# Nanobody mutations at the interface with an Agrobacterium helix-turn-helix regulator

The starting design was a 125-residue nanobody (VHH) that sat against a mostly helical surface of its target, a helix-turn-helix transcriptional regulator from Agrobacterium. All structures and all changes in binding described here were predicted by computation, and none was checked by measurement.

Target sequence: MIAPPNVLRAARELVGMKQVDAAEAAGISRRSLQRLETGERGWANAAVLLQTYYENQGVVFIRPANGNGWGLIDNARGDDYSSDKTGTADLD

Starting nanobody: EVQLLESGGGLVQPGGSLRLSCAASGRTSSIILLGWFRQAPGKGREFVATINTNVGNTYYGDSVKGRFTISRDNSKNTAYLQMNSLRAEDTAVYYCAAVAPRGGRRSGGPVTRYWGQGTQVTVSS

Structure prediction before any mutation:
Amino acid sequence: MIAPPNVLRAARELVGMKQVDAAEAAGISRRSLQRLETGERGWANAAVLLQTYYENQGVVFIRPANGNGWGLIDNARGDDYSSDKTGTADLD
Amino acid sequence: EVQLLESGGGLVQPGGSLRLSCAASGRTSSIILLGWFRQAPGKGREFVATINTNVGNTYYGDSVKGRFTISRDNSKNTAYLQMNSLRAEDTAVYYCAAVAPRGGRRSGGPVTRYWGQGTQVTVSS
């Protein structure tokens, strides 16, 4: 299940990317990303590309289930809470 | 330099089934997405089904959900699209697609999209 526009926008903000940077990184035009995030029709092509990119950056998309809405887990950084990553940024 | 080779298209009656294959070769270890898009006459290219090759998540377009199944051969870089309960509106050229990042890094780095030449699927009585 592809995440809706607002969840994809939240994922982009979670990884700390401007629209232009996320579009370039995911191999879509800035205009396509803008159209997607404003909810315009025809966004599914861009959405699957963006979602796949964010997943490979460590974002987990949790589909609605058991009365819950969409969820996001950010495994890319995690430094807002603790040094629970094995990344080198926490070796100091 | 990823090369994609599709096969399995053809003519089928409504309600029938087809299985498409897409074999990826070249620099395949960096592929993050493998899947299918389609283009019907007079329309734009439409997302059909994809698999995230690292995480294993699968995604389907709303028009094919429940009827099509994407899978991947774990020992090979081949994706399969099982198309069941085919309808006239499924008639299109089906393109295999692959996406690979240039650095493989978690942050940043552009991806490159690769397309096959397409295989025709025609659903007609």

Residues are numbered sequentially along each chain, not by an antibody scheme. Most of the interface lay along the target's helical stretch from Ala44 to Asn56. At one end, nanobody framework residues Phe37, Arg45 and Phe47 gathered around target Asn45. Farther along, Ile32 and Leu33 of CDR1 rested on target Thr52, while Asn52, Asn54, Asn57 and Tyr59 of CDR2 hydrogen-bonded to target Glu55 or Asn56. CDR3 reached a second patch, target Ala25 to Gly27, through Val111 and Arg113.

Each trial added one mutation to the current lead, meaning the best design so far, which at first was the starting nanobody.

## The base of CDR3 and target Leu49

Trial 1 made V99Y, replacing a CDR3 valine that only grazed target Leu49. Taken alone, this variant was predicted to bind the target less tightly than the current lead. It could not be placed reliably on the target, so the tyrosine's contacts were unknown. An aromatic ring may have needed more room than this site offered.

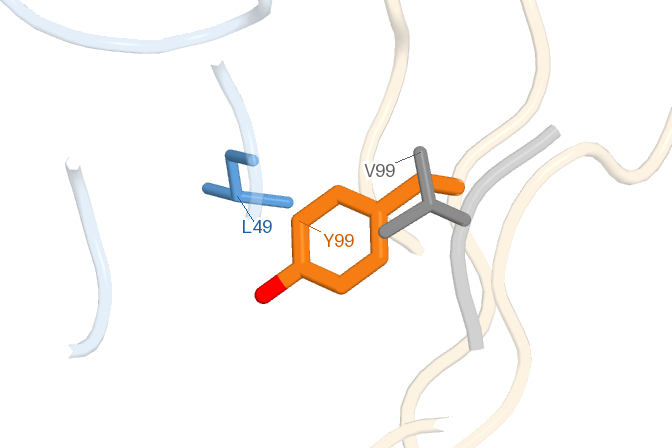
V99Y beside target Leu49, with the old side chain in gray, the new one in orange and the target residue in blue. Only one of the repeated predictions is pictured each time, with dashes for its possible hydrogen bonds; some don't hold up in repeat predictions, and the text doesn't count them.

## CDR2 around target Glu55

Trial 2 made N57E, at an asparagine that hydrogen-bonded to target Glu55. With N57E installed, the nanobody was expected to be a far inferior binder. No dependable binding pose emerged. Asparagine can donate a hydrogen bond to a carboxylate, whereas a charged glutamate cannot, so the mutation probably traded that bond for repulsion between two negative charges.

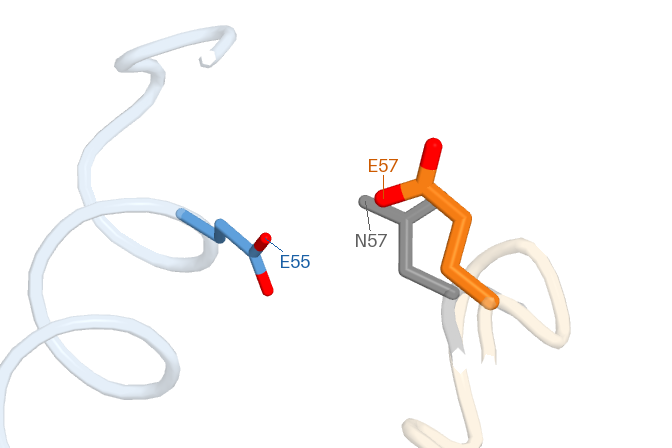
N57E laid onto the earlier design's pose, with target Glu55.

Trial 3 made N52Y, where the asparagine lay against target Thr52 and hydrogen-bonded to target Glu55. When placed in the current lead, the mutation shifted predicted binding sharply for the worse. The variant's position on the target was uncertain. A bulky ring probably could neither fit so close to the helix nor reproduce the small amide's hydrogen bond.

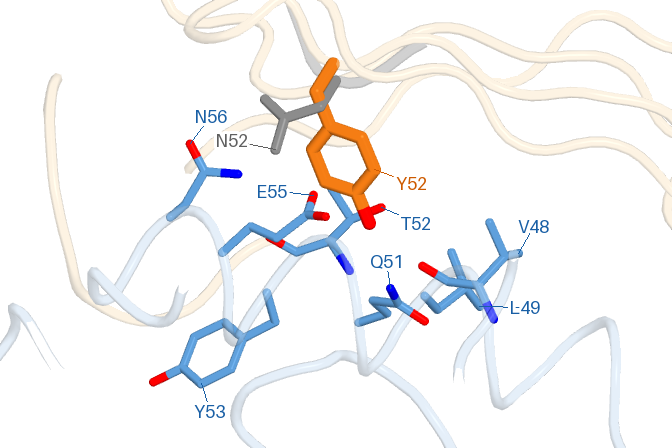
N52Y laid onto the earlier design's pose, among target residues including Thr52, Glu55 and Asn56.

Trial 4 made V55A, shortening a valine that had only marginal contact with target Glu55. The nanobody bearing V55A was predicted to hold the target much less well than the current lead. It had no reliable pose, and the loss of so faint a contact did not explain so large an effect. The branched side chain may have helped to shape CDR2.

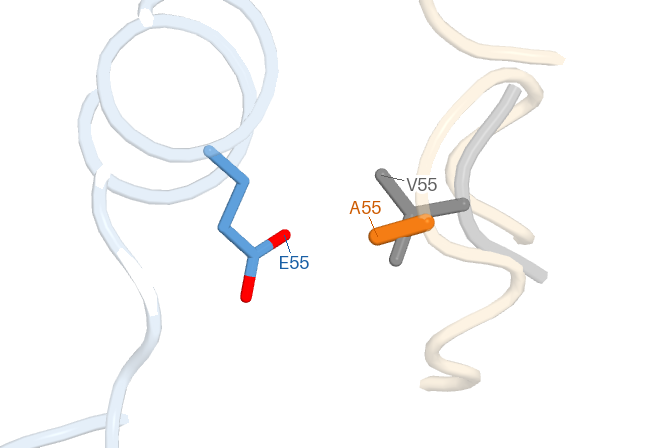
V55A next to target Glu55.

Trial 5 made V55T, changing the same valine at the fringe of target Glu55. On its own, this variant was predicted to bind more tightly, and it became the current lead. Thr55 still only brushed target Glu55, with no hydrogen bond of its own to account for the gain. Threonine keeps the beta-branched shape that alanine lacks, while exchanging a methyl for a hydroxyl. It may therefore have preserved the loop and better suited the polar surroundings. All later trials carried V55T.

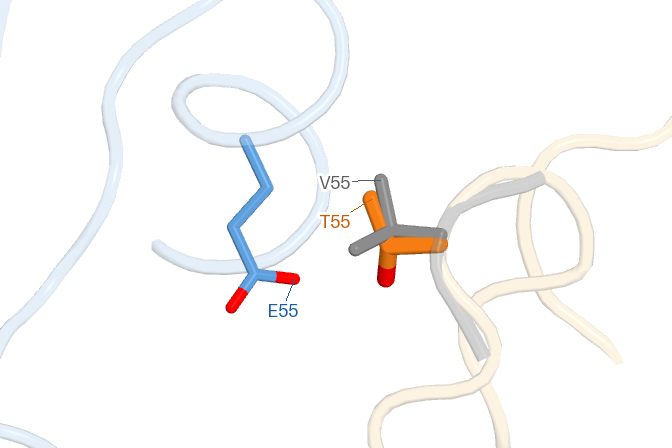
V55T next to target Glu55.

## Contacts around target Val48 and Leu49

Trial 6 made V99Y in the lead that now carried Thr55, where Val99 still just reached target Leu49. With the tyrosine installed, the nanobody was computed to be a much poorer binder. Again no trustworthy pose was found. A loss in both backgrounds suggested that the difficulty was local to position 99, perhaps the size of the ring.

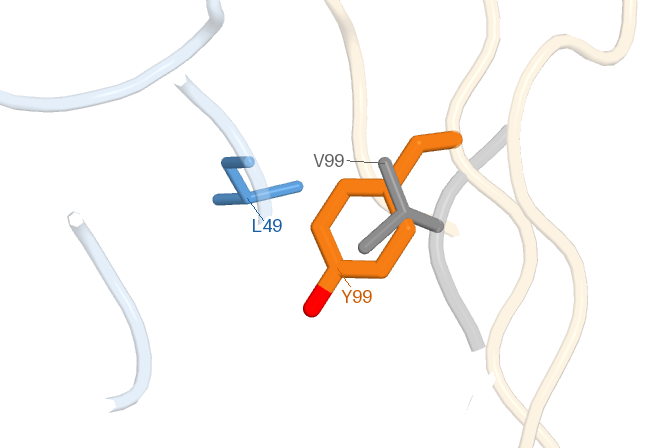
V99Y in the Thr55 background, with target Leu49.

Trial 7 made Y59F in CDR2. In the current lead, Tyr59 lay against target Met1, Ile2, Val48 and Gln51, and hydrogen-bonded to target Gln51 and Glu55. The mutation caused a large unfavorable shift in predicted binding, and the complex could not be modelled with confidence. Phenylalanine keeps the ring and lacks only the hydroxyl, which pointed to the hydrogen bonds as a major part of this tyrosine's contribution.

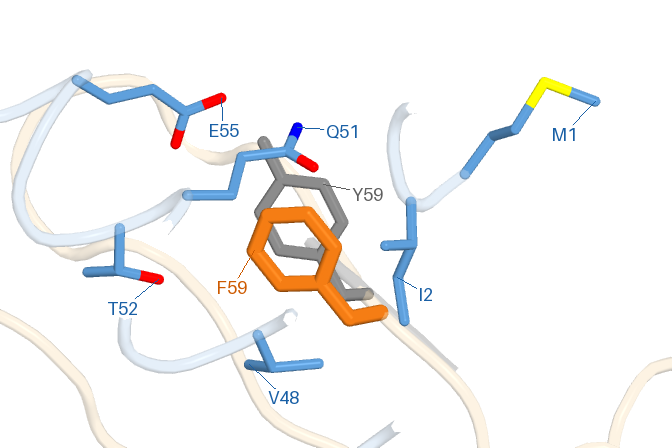
Y59F with target Met1, Ile2, Val48, Gln51, Thr52 and Glu55.

Trial 8 made R113V, removing a CDR3 arginine that hydrogen-bonded to the backbone of target Gly27 and leaned on target Leu49. The nanobody bearing R113V was expected to stick less well than the current lead. Val113 made no consistent contact with the target, although nanobody Pro110 now settled against target Glu24. That gain apparently did not make up for the arginine's reach and hydrogen-bond donors.

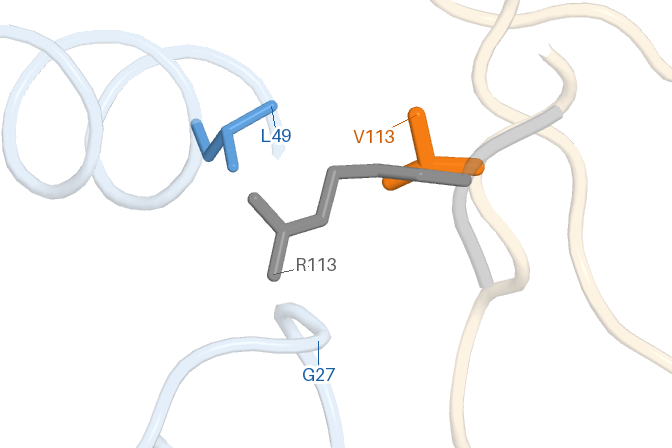
R113V with target Gly27 and Leu49.

Trial 9 made T50S, at a CDR2 threonine that rested on target Val48. Taken alone, the variant was predicted to bind less tightly than the current lead. Ser50 scarcely reached that valine, while nanobody Pro110 again gained contact with target Glu24. Serine retains the hydroxyl but loses the methyl, so the likely cost was a small nonpolar contact.

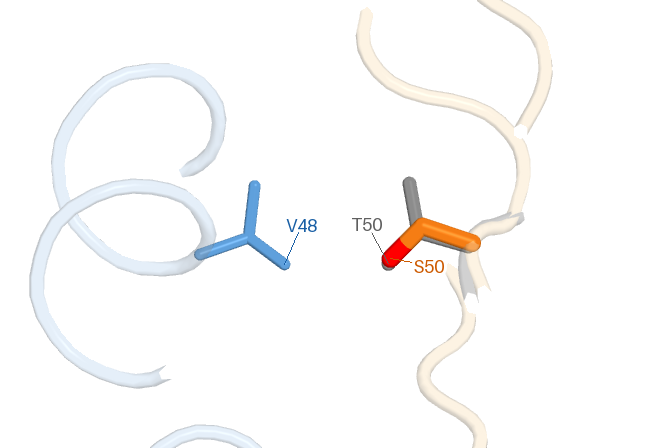
T50S beside target Val48.

## CDR1 and CDR2 at target Asn56

Trial 10 made N54E, at a CDR2 asparagine that both hydrogen-bonded to target Asn56 and pressed against it. With N54E installed, the design was modelled as an inferior binder. Glu54 kept only a glancing contact with that residue. The longer side chain, which can accept hydrogen bonds but not donate them, probably matched the target amide poorly. Its charge may also have been unwelcome near target Glu55.

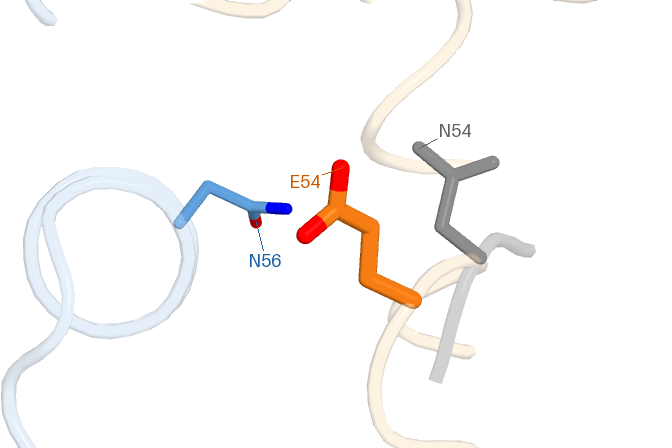
N54E beside target Asn56.

Trial 11 made I32V in CDR1, where the isoleucine fitted against target Thr52 and Asn56. Placed in the current lead, I32V shifted computed binding unfavorably. Val32 only skimmed both residues. Valine is one carbon smaller than isoleucine, and that carbon seemed necessary to close the gap to the helix.

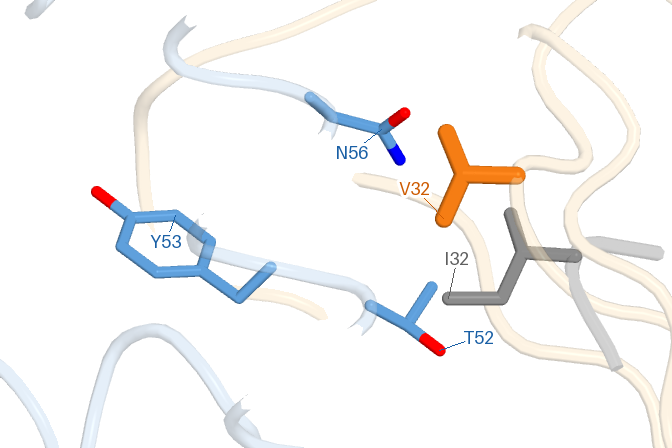
I32V with target Thr52, Tyr53 and Asn56.

## CDR3 and CDR2 across the two target patches

Trial 12 made R113L, at the arginine that spanned the target's Gly27 backbone and Leu49 side chain. The nanobody bearing R113L was predicted to stick far less well than the current lead, and its pose was unresolved. Leucine could in principle pack against another leucine, but its side chain, like valine's, cannot hydrogen-bond. Together, the two replacements suggested that hydrophobic character could not substitute for the arginine's long, polar reach.

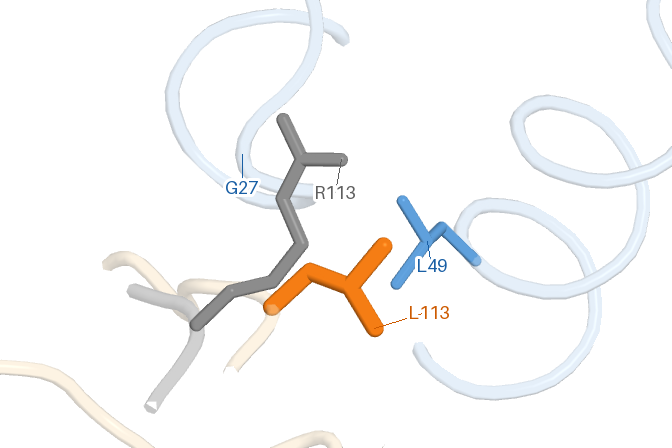
R113L with target Gly27 and Leu49.

Trial 13 made V111H in CDR3. Val111 sat on target Ala26 and shared a backbone-to-backbone hydrogen bond with target Ala25. By itself, the mutation was predicted to leave binding much weaker than in the current lead. No reliable contacts could be assigned. A bond between backbones requires the chains to approach closely, and the larger histidine ring may have held them apart.

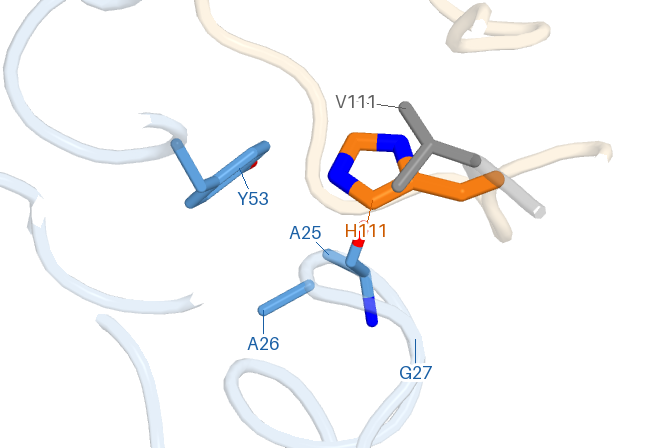
V111H with target Ala25, Ala26, Gly27 and Tyr53.

Trial 14 made V99I, adding one carbon to the valine that lightly touched target Leu49. With V99I installed, the nanobody was expected to be a poorer binder. Ile99 did pack against target Leu49, and nanobody Val111 gained packing with target Ala25, but nanobody Arg113 lost its contact with that leucine. The isoleucine may have displaced a more useful interaction, which would explain why closer packing at the mutated site did not help.

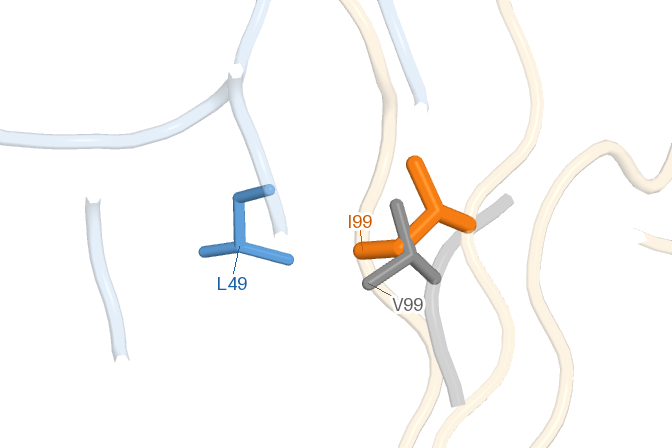
V99I beside target Leu49.

Trial 15 made N52R in CDR2. In the current lead, this asparagine touched target Thr52 and hydrogen-bonded to both target Glu55 and Asn56. The mutation moved predicted binding strongly in the unfavorable direction and gave no convincing pose. Although arginine can pair with glutamate, it was probably too long for this site. As with tyrosine, the result suggested a need for a compact polar side chain.

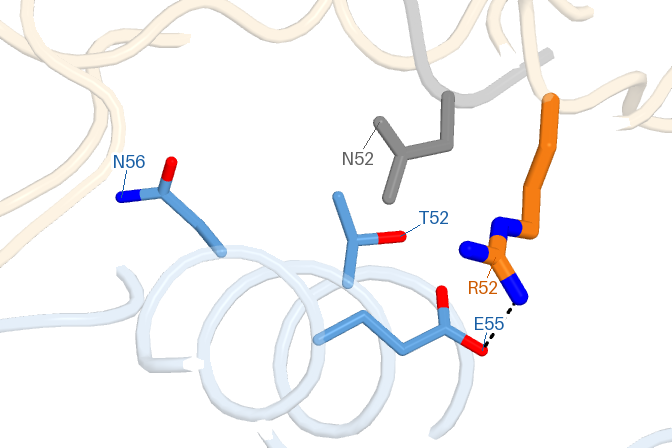
N52R with target Thr52, Glu55 and Asn56.

## CDR3 along target Glu24 to Gly27

Trial 16 made V111M, at the valine that contacted target Ala26 and bonded through its backbone to target Ala25. The nanobody bearing V111M was computed to hold the target far less well than the current lead. Its placement was uncertain. Methionine is flexible and nonpolar, yet it fared like histidine, which suggested that size was their shared problem.

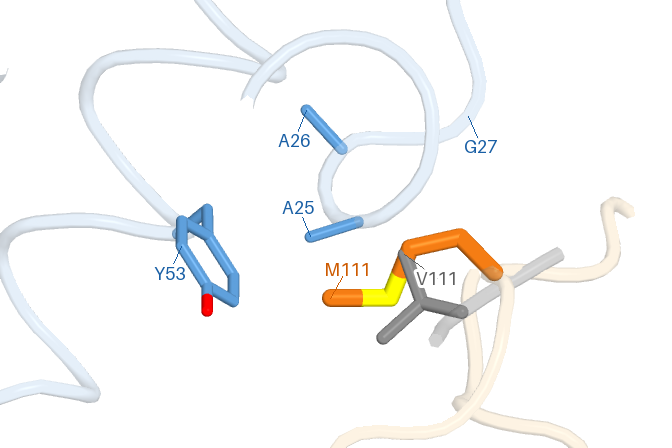
V111M with target Ala25, Ala26, Gly27 and Tyr53.

Trial 17 made P110S, replacing a proline in slight contact with target Glu24 and Ala25. Taken alone, this variant was predicted to bind far less tightly than the current lead. It yielded no dependable pose, and the proline's sparse contacts did not account for the loss. Proline restricts the backbone, so serine may have loosened a CDR3 conformation that positioned the neighboring residues.

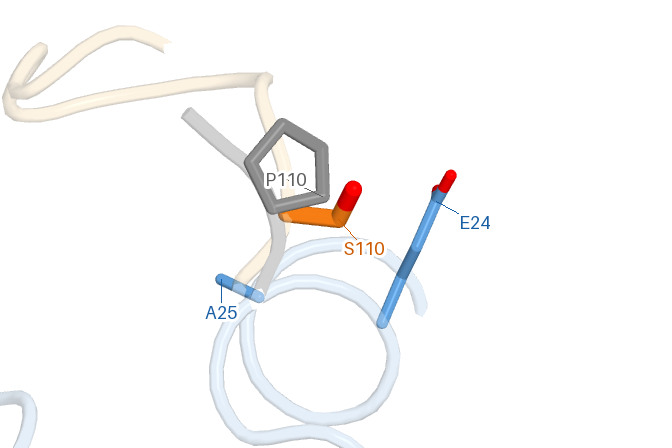
P110S with target Glu24 and Ala25.

Trial 18 made V111A, again changing the valine that lay on target Ala26 and shared a backbone hydrogen bond with target Ala25. With V111A installed, the nanobody was predicted to be a far superior binder, and it became the current lead. The pose shifted, and Ala111 made its backbone-to-backbone bond with target Glu24 instead. Nanobody Ile32 and Pro101 gained packing against target Tyr53, and nanobody Arg106 against target Val15, while nanobody Arg113 gave up its contact with target Leu49. Given the histidine and methionine results, a smaller side chain plausibly let CDR3 settle differently, with the benefit spread over several residues.

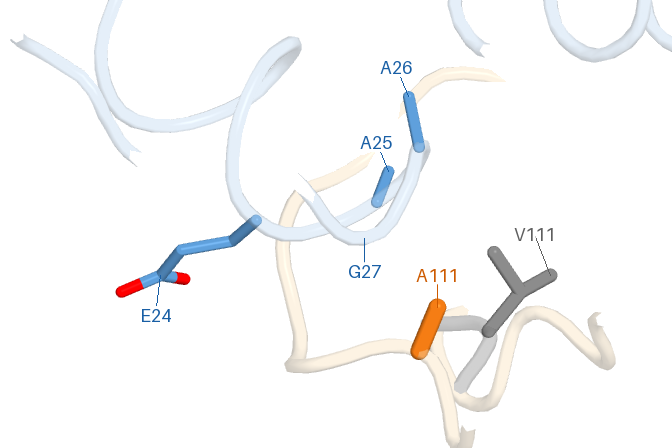
V111A with target Glu24, Ala25, Ala26 and Gly27.

## The whole interface

The best design overall carried V55T and V111A. It was predicted to bind far better than the starting nanobody, and its interface was modelled with confidence.

Final nanobody: EVQLLESGGGLVQPGGSLRLSCAASGRTSSIILLGWFRQAPGKGREFVATINTNTGNTYYGDSVKGRFTISRDNSKNTAYLQMNSLRAEDTAVYYCAAVAPRGGRRSGGPATRYWGQGTQVTVSS

The framework still surrounded target Asn45, and CDR2 hydrogen-bonded to target Gln51, Glu55 and Asn56. CDR3 covered more of the target than at the start. Its Arg105 and Arg106 formed salt bridges with target Asp79 and Asp74, respectively, and both hydrogen-bonded to the backbone of target Gln57. The backbone of nanobody Gly109 bonded to target Glu24.

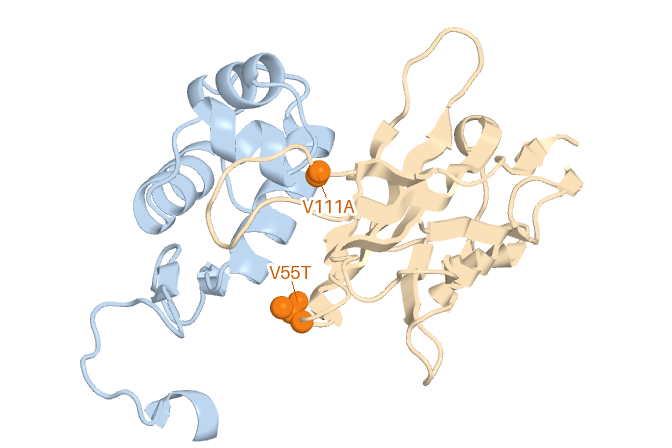
The final complex, with the target in pale blue, the nanobody in pale orange and the side chains that differ from the start as orange spheres.

## What the predictions favor against this target

Along the target helix bearing Gln51, Glu55 and Asn56, the predictions favored neutral hydrogen-bonding side chains on the nanobody: compact amides at 52, 54 and 57, and a tyrosine with its hydroxyl at 59. Threonine was the best residue tried at nanobody position 55. Ile32 and Thr50 were preferred to their smaller relatives, although both were tested before the pose shifted. The framework contacts and the CDR3 salt bridges were part of the final interface, but no mutation tested their contributions.

In CDR3, the predictions favored a small residue at 111, where the two backbones meet, along with proline at 110, valine at 99 and an arginine at 113 able to reach the backbone of target Gly27. They argued against enlarging nanobody positions 52, 99 or 111, placing glutamate at 54 or 57, trimming 55 to alanine, or exchanging Arg113 for a shorter hydrophobic residue.